# Designing a minibinder against a bacterial MmcQ-like protein

Target, a bacterial MmcQ-like protein: MDFQQLRRYCLAKPGAIEDFPFGDDTHVIKVGGKMFALLTEKEQIPHISLKGEPEFSELLRAQYDAVKPGYHLNKRHWNTAEMDGSLPEEEVKGWIDLSYQLVVKGLKKAVRDELLM

Starting binder: MMSAKEIVEEIARRLDEIDAADDDDDDADDLYEDLGAFVARQGFSREILRAAKASGDEEVEDWLISFAEMNGLEEELEEQ

Structure prediction before any mutation:
């Protein structure tokens, strides 16, 4: 997946909004005001940062050289995946889905209910 | 306008707040975002990184390096 494909996949999630709190180079994708994906591009290679349960995030880092701890974020929950061609694209889509679901689960009930309307 | 030293001190205070927060609290990511947004609003610079090195605060220095790497600011990490 290239940068725009990743970006479009994230923004297709219900209630997804793009923001730039850190500057124009990093696309932060939010749901209910909370980050679930961060996208940047380095020398035309996309990088995507995603939230996961700590044990799952650790397992991914052990399995894939292209998966590292999340930059300046909570490294227990956040990984960064380098889209260098070594990662299975259908698994990366699954990781995006899981990050979105985890963030939505943590929203206050009123906010989550608005997403379902 | 905050000086580089004042910016480093504020980063340190916010990192202490993050360290005191419950990692399982769903609001913890807000603290990370707010810190990043604060630094972005100040304007990342080598002056801030040098101030962090001079203070001896390795946590602030490591955080700044990570922020620069993510946000396309790697050139600010190189000495001229």
């Amino acid at each position: 997946m290239d940068f725009q494909q990743l970006r479009r996949y994230c923004l297709a999630k219900p209630g997804a909004i793009e923001d730039f709190p850190f500057g124009d180079d990093t696309h932060v994708i939010k749901v209910g005001g909370k980050m679930f994906a961060l996208l940047t591009e380095k020398e035309q290679i996309p990088h995507i940062s995603l939230k996961g349960e700590p044990e799952f995030s650790e397992l991914l880092r052990a399995q894939y050289d292209a998966v590292k701890p999340g930059y300046h974020l909570n490294k227990r929950h956040w990984n960064t995946a380098e889209m260098d061609g070594s990662l299975p694209e259908e698994e990366v889509k699954g990781w995006i889905d899981l990050s979105y679901q985890l963030v939505v689960k943590g929203l206050k009930k009123a906010v989550r209910d608005e997403l379902l309307m | 306008m905050m000086s580089a030293k004042e910016i480093v001190e504020e980063i340190a205070r916010r990192l202490d707040e993050i360290d005191a927060a419950d990692d399982d609290d769903d609001d913890a990511d807000d603290l990370y975002e707010d810190l990043g947004a604060f630094v972005a609003r100040q304007g990342f610079s080598r002056e801030i990184l040098r101030a962090a090195k001079a203070s001896g605060d390795e946590e602030v220095e490591d955080w700044l390096i990570s922020f620069a790497e993510m946000n396309g600011l790697e050139e600010e990490l190189e000495e001229q």

All structures and binding effects described here were computed rather than measured.

## G36->A

Following G36->A, predicted binding was greatly reduced. The glycine, in binder helix 2, had only grazed target P21 and F22. Alanine rested against F22, while binder F67 lost its contact with that ring. Even a methyl group may have been enough to disturb the packing there, and glycine was kept.

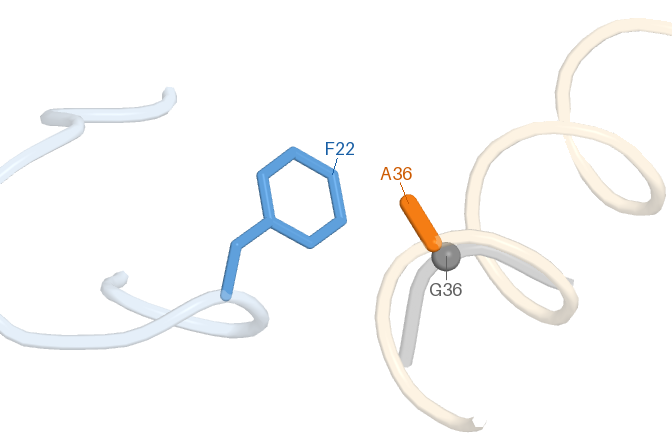
G36->A beside target F22, with the old side chain gray, the new one orange and target residues blue. Only one of the repeated predictions is pictured each time, with dashes for its possible hydrogen bonds; the text goes by what most predictions agree on, which may be fewer bonds.

## A37->M + E69->N

The predicted effect of A37->M + E69->N was weaker binding. In helix 2, methionine reached target P21 and F22, which alanine had scarcely met. In helix 4, however, N69 gave up a backbone hydrogen bond to target K42 and packing against target Y71, and binder E74 lost its salt bridge to K42. The losses probably outweighed the gain, though neither change was tested alone. Both were dropped.

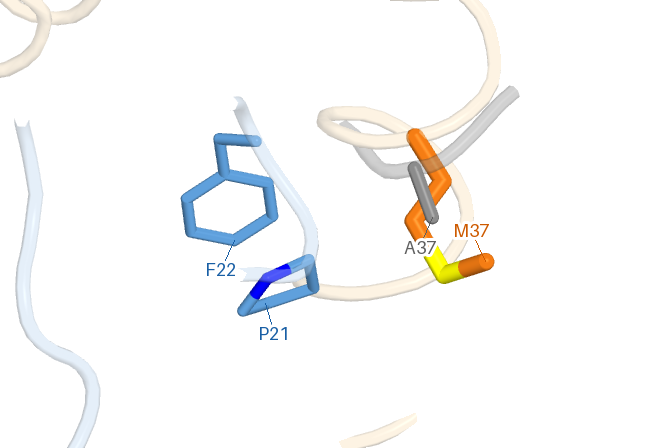
A37->M beside target P21 and F22.

## S66->E

Introducing S66->E raised the predicted affinity. Like serine, this helix 4 glutamate lay against target Y71 and H72 and hydrogen-bonded to the H72 backbone. It lost the bond to the Y71 backbone but formed a salt bridge with target K75, a plausible source of the gain. Binder M70 and N71 also made new contacts with target T40 and H72, respectively, although binder E74 let go of target K42. This design became the parent.

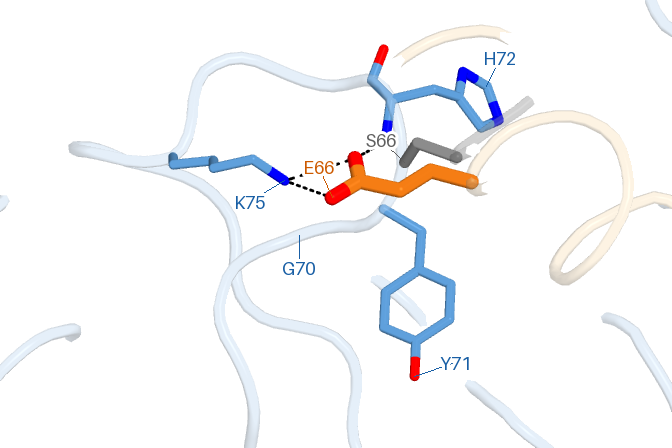
S66->E with target G70, Y71, H72 and K75.

## E66->R

With E66->R applied, binding was expected to go down. Arginine still leaned on target Y71 and H72, but it lost the backbone hydrogen bond and put a positive charge beside target K75. That repulsion probably cost more than was recovered by the returning salt bridge between binder E74 and target K42. Glutamate stayed.

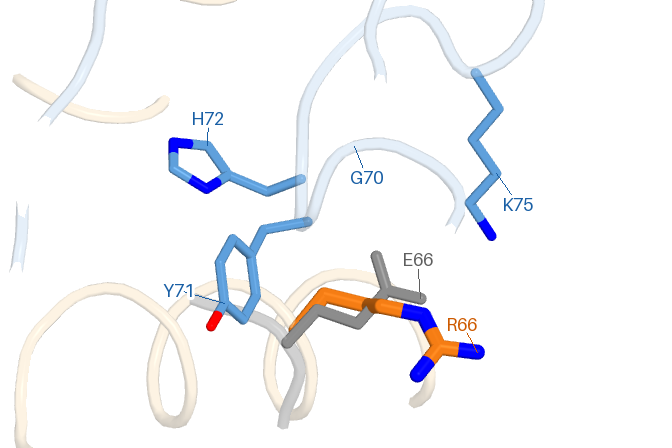
E66->R with target G70, Y71, H72 and K75.

## D27->G

After D27->G, modelled binding was essentially unaltered. The helix 2 aspartate had paired with target K34, whereas glycine made no lasting contact. That salt bridge seemed dispensable, perhaps because binder D30 also engaged K34. The parent was retained.

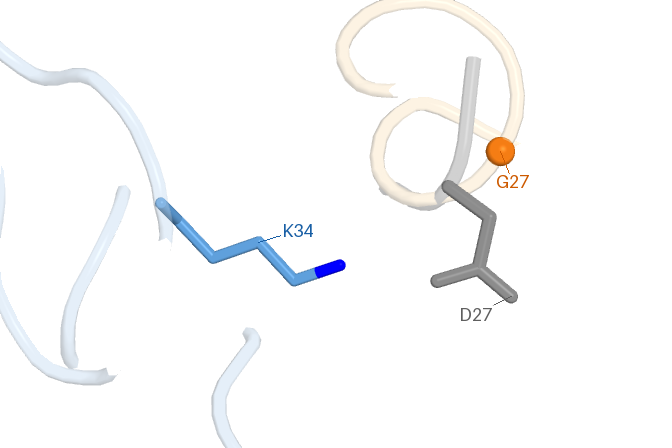
D27->G near target K34.

## E66->Y

The computed effect of E66->Y was much weaker binding. Tyrosine kept contact with target Y71 but lost both H72 and the salt bridge to K75. Binder F67 also came away from target H72, and binder E69 from target K42 and Y71, suggesting that the bulky ring unseated this stretch of helix 4. The change was discarded.

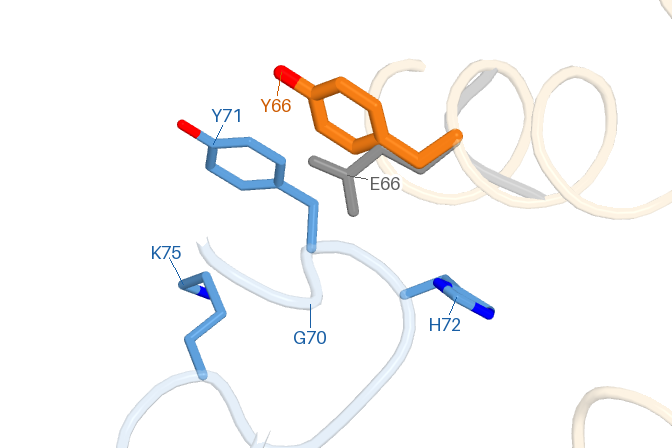
E66->Y with target G70, Y71, H72 and K75.

## F67->L + M70->F

Introducing F67->L + M70->F into helix 4 sharply lowered the predicted affinity. Leucine held on to target H72 but no longer reached F22. Phenylalanine at 70 added target S49 and T80, while losing Y71 and the backbone hydrogen bonds to T26 and T40. Removing the ring that spanned F22 and H72 may have been costly, but this design could not separate the two changes. The parent stood.

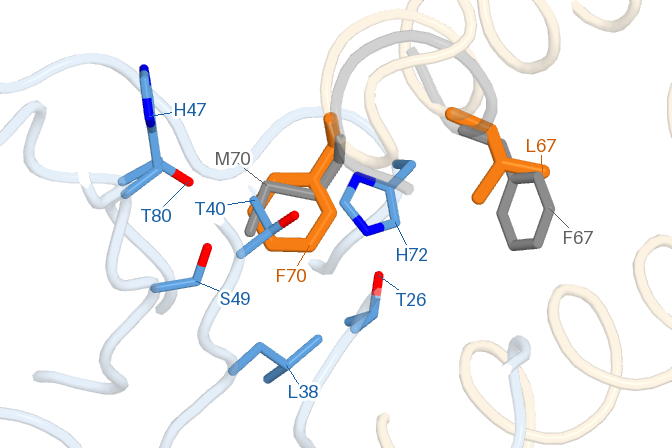
F67->L + M70->F among target T26, L38, T40, S49, H72 and T80.

## E69->Y

When E69->Y was applied, predicted binding went up. Tyrosine preserved the backbone hydrogen bond to target K42 and the contact with target Y71, and now packed against K42 as well. The salt bridge from binder E74 to K42 also returned. An aromatic ring can cover a lysine's aliphatic stem while leaving its charge free, which may explain the benefit. Y69 joined E66 in the parent.

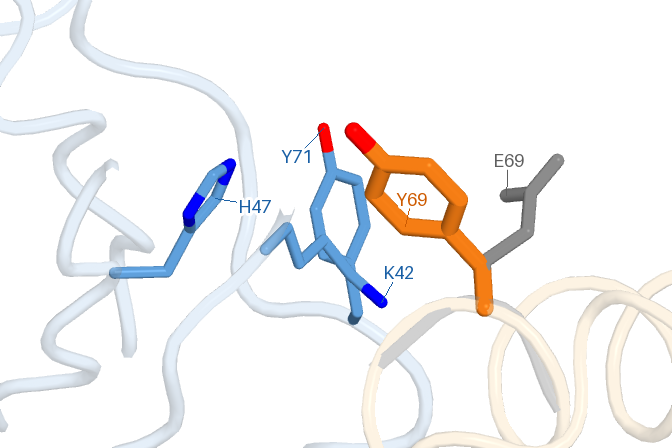
E69->Y with target K42, H47 and Y71.

## D27->F

Following D27->F, computed binding was about the same. Phenylalanine gave up the salt bridge to target K34 and found no stable partner. Nearby, binder D25 took over target H77 from binder D24, which also lost its salt bridge to target R76. Position 27 again seemed to matter little, and aspartate was kept.

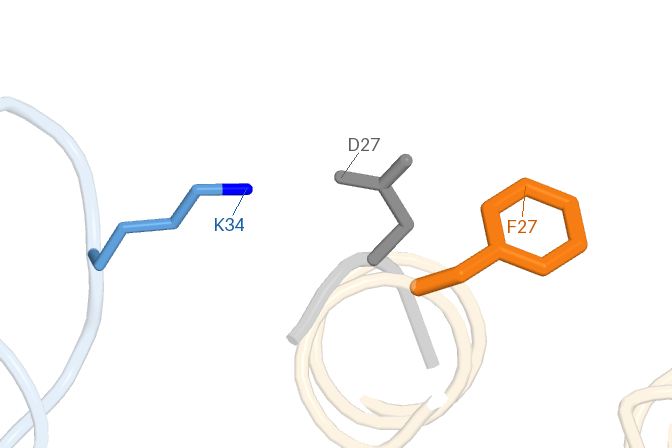
D27->F near target K34.

## E66->T

The expected effect of E66->T was weaker binding. Threonine still touched target Y71 and bonded to the H72 backbone, but it lost the packing on H72 and the salt bridge to K75. Binder D24 also lost target R76 and H77. Glutamate remained, apparently offering a combination of reach and negative charge that serine, arginine, tyrosine and threonine all lacked.

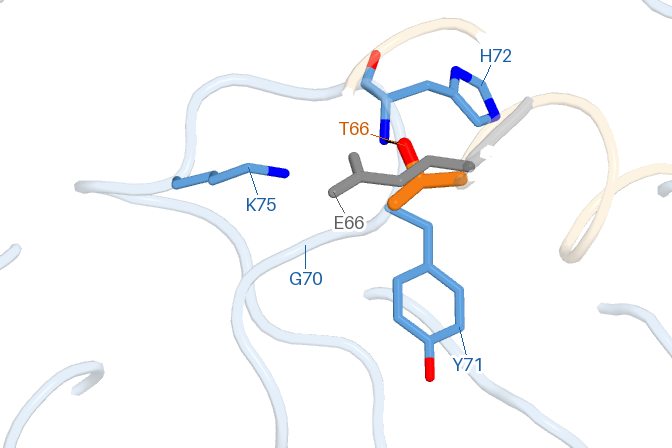
E66->T with target G70, Y71, H72 and K75.

## M70->Q + G72->K

Introducing M70->Q + G72->K left the predicted affinity roughly where it was. The polar glutamine kept target Y71 and H72 but withdrew from L38, T40 and T80. In the following loop, where glycine had only skimmed target D25, lysine lay along D25, E41 and K42 and hydrogen-bonded to the E41 backbone. Loss and gain may have cancelled, and neither change was adopted.

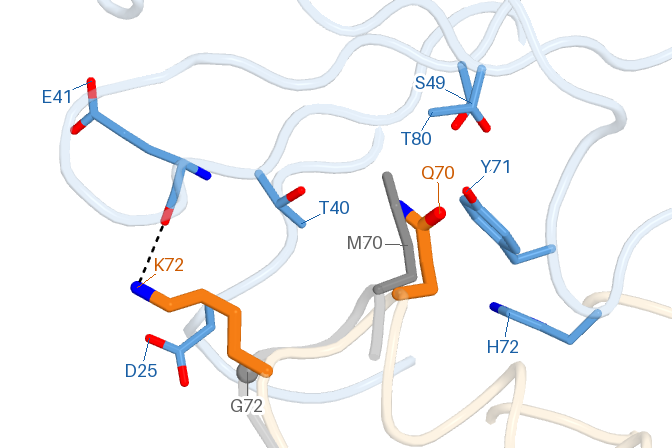
M70->Q + G72->K among target D25, T40, E41, Y71, H72 and T80.

## D29->N

With D29->N in place, binding was predicted to fall. This helix 2 residue kept its hydrogen bond and packing with target W78 but lost the salt bridge to target K51. Binder D26 and D27 also lost target G106 and K34, respectively. Since asparagine has nearly the shape of aspartate, the charge was probably what mattered. D29 stayed.

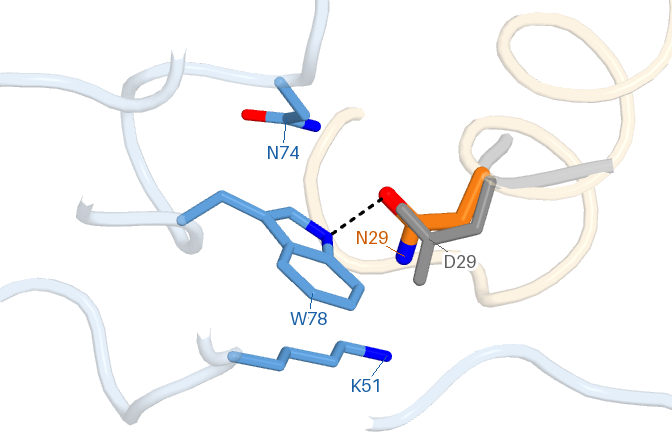
D29->N with target K51, N74 and W78.

## A28->V + M70->F

Following A28->V + M70->F, predicted binding was enhanced. In helix 2, valine reached target N74, where alanine had made no persistent contact. Phenylalanine kept methionine's packing against target L38, T40, Y71, H72 and T80, and traded a backbone hydrogen bond to T26 for packing against it. Either larger side chain could have improved the fit, and both passed into the parent. F70 was evidently tolerable here, which cast suspicion on F67->L in the earlier pair, though the parents differed.

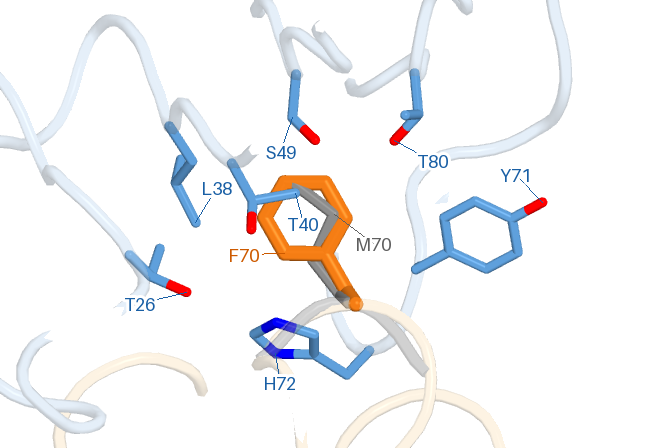
M70->F among target T26, L38, T40, Y71, H72 and T80.

## V28->H + Y69->F

V28->H + Y69->F made modelled binding neither clearly stronger nor weaker. Histidine touched target N74 as valine had, and phenylalanine reproduced tyrosine's contacts with target K42 and Y71. This suggested that the ring at 69 mattered more than its hydroxyl. The parent kept V28 and Y69.

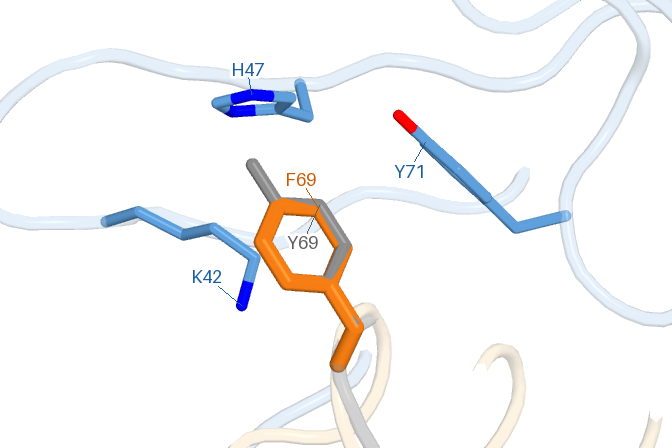
Y69->F with target K42, H47 and Y71.

## E47->A

Introducing E47->A preserved the predicted affinity. Neither residue at this helix 3 position engaged the target steadily, so there was presumably little to gain or lose. The change was not carried forward.

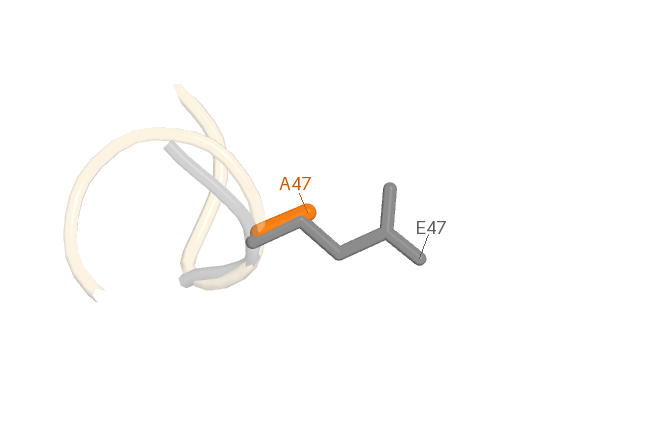
E47->A, with no target residue close enough to draw.

## I11->V + E58->P

When I11->V + E58->P was applied, computed binding stayed flat. Position 11 in helix 1 and position 58 in helix 4 had no lasting target contact before or after. Proline often disrupts helices but seemed tolerated here. Neither change was kept.

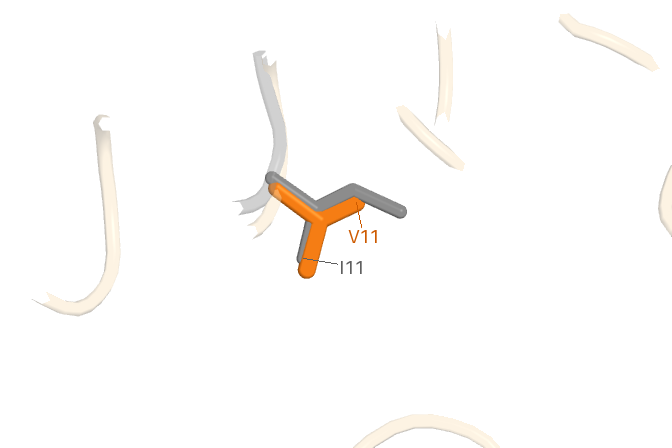
I11->V, with no target residue near enough to show.

## I11->V

Following I11->V alone, predicted binding was again about the same. The slightly smaller side chain remained off the interface, consistent with both halves of the preceding pair being neutral. Isoleucine was retained.

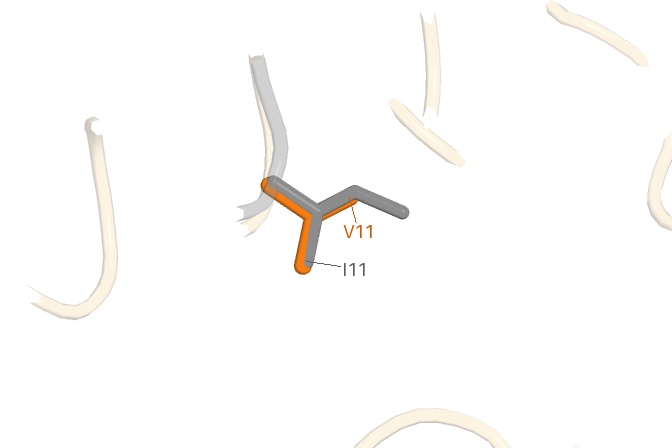
I11->V, too far from the target for any of its residues to appear.

## D23->N

The expected effect of D23->N was negligible. Either residue in this binder loop made a backbone hydrogen bond to target N74 and rested against target R76, contacts that need no negative charge. The parent was left unchanged.

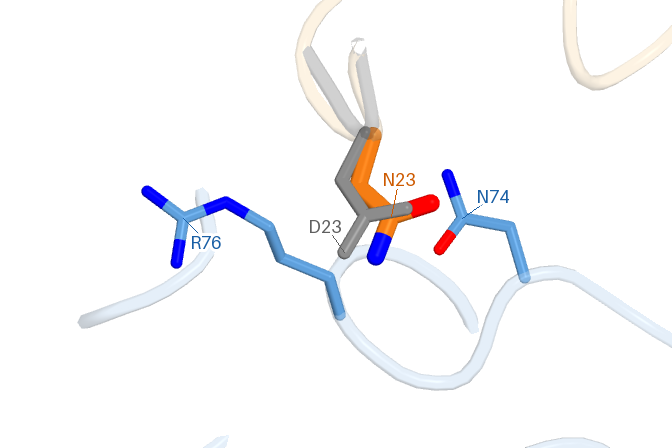
D23->N with target N74 and R76.

## The best design

The best design carried A28->V + S66->E + E69->Y + M70->F. It was predicted to bind far better than the starting binder, with a confidently modelled interface.

Its sequence: MMSAKEIVEEIARRLDEIDAADDDDDDVDDLYEDLGAFVARQGFSREILRAAKASGDEEVEDWLIEFAYFNGLEEELEEQ

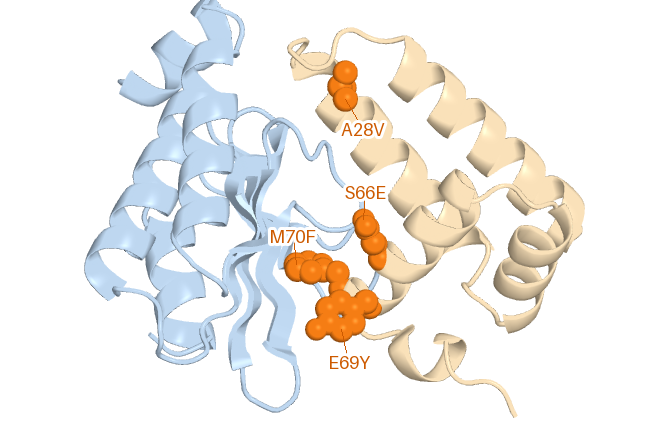
The final complex, with the target pale blue, the binder pale orange and the side chains that differ from the start as orange spheres.

## What this target wants from a binder

On binder helix 4, the predictions favored glutamate at 66 facing target K75, and an aromatic ring at 69 against target K42 and Y71. They also favored keeping phenylalanine at 67 against target F22 and H72, with a large hydrophobic residue at 70 over target L38, T40 and T80, although those two positions were changed only in pairs.

On helix 2, they favored a negative charge at 29 for target K51 and glycine at 36 beside target F22, while valine or histidine at 28 could reach target N74. Binder D30, Y32, E33 and W63 made contacts in both the starting and final designs but were never varied. Binder positions 11, 23, 27, 47 and 58 tolerated the changes tried.

The predictions argued against arginine, tyrosine or a short polar residue at 66, against neutralizing 29, and against adding even a methyl at 36. Less certainly, they also disfavored leucine at 67 and the pairing of methionine at 37 with asparagine at 69.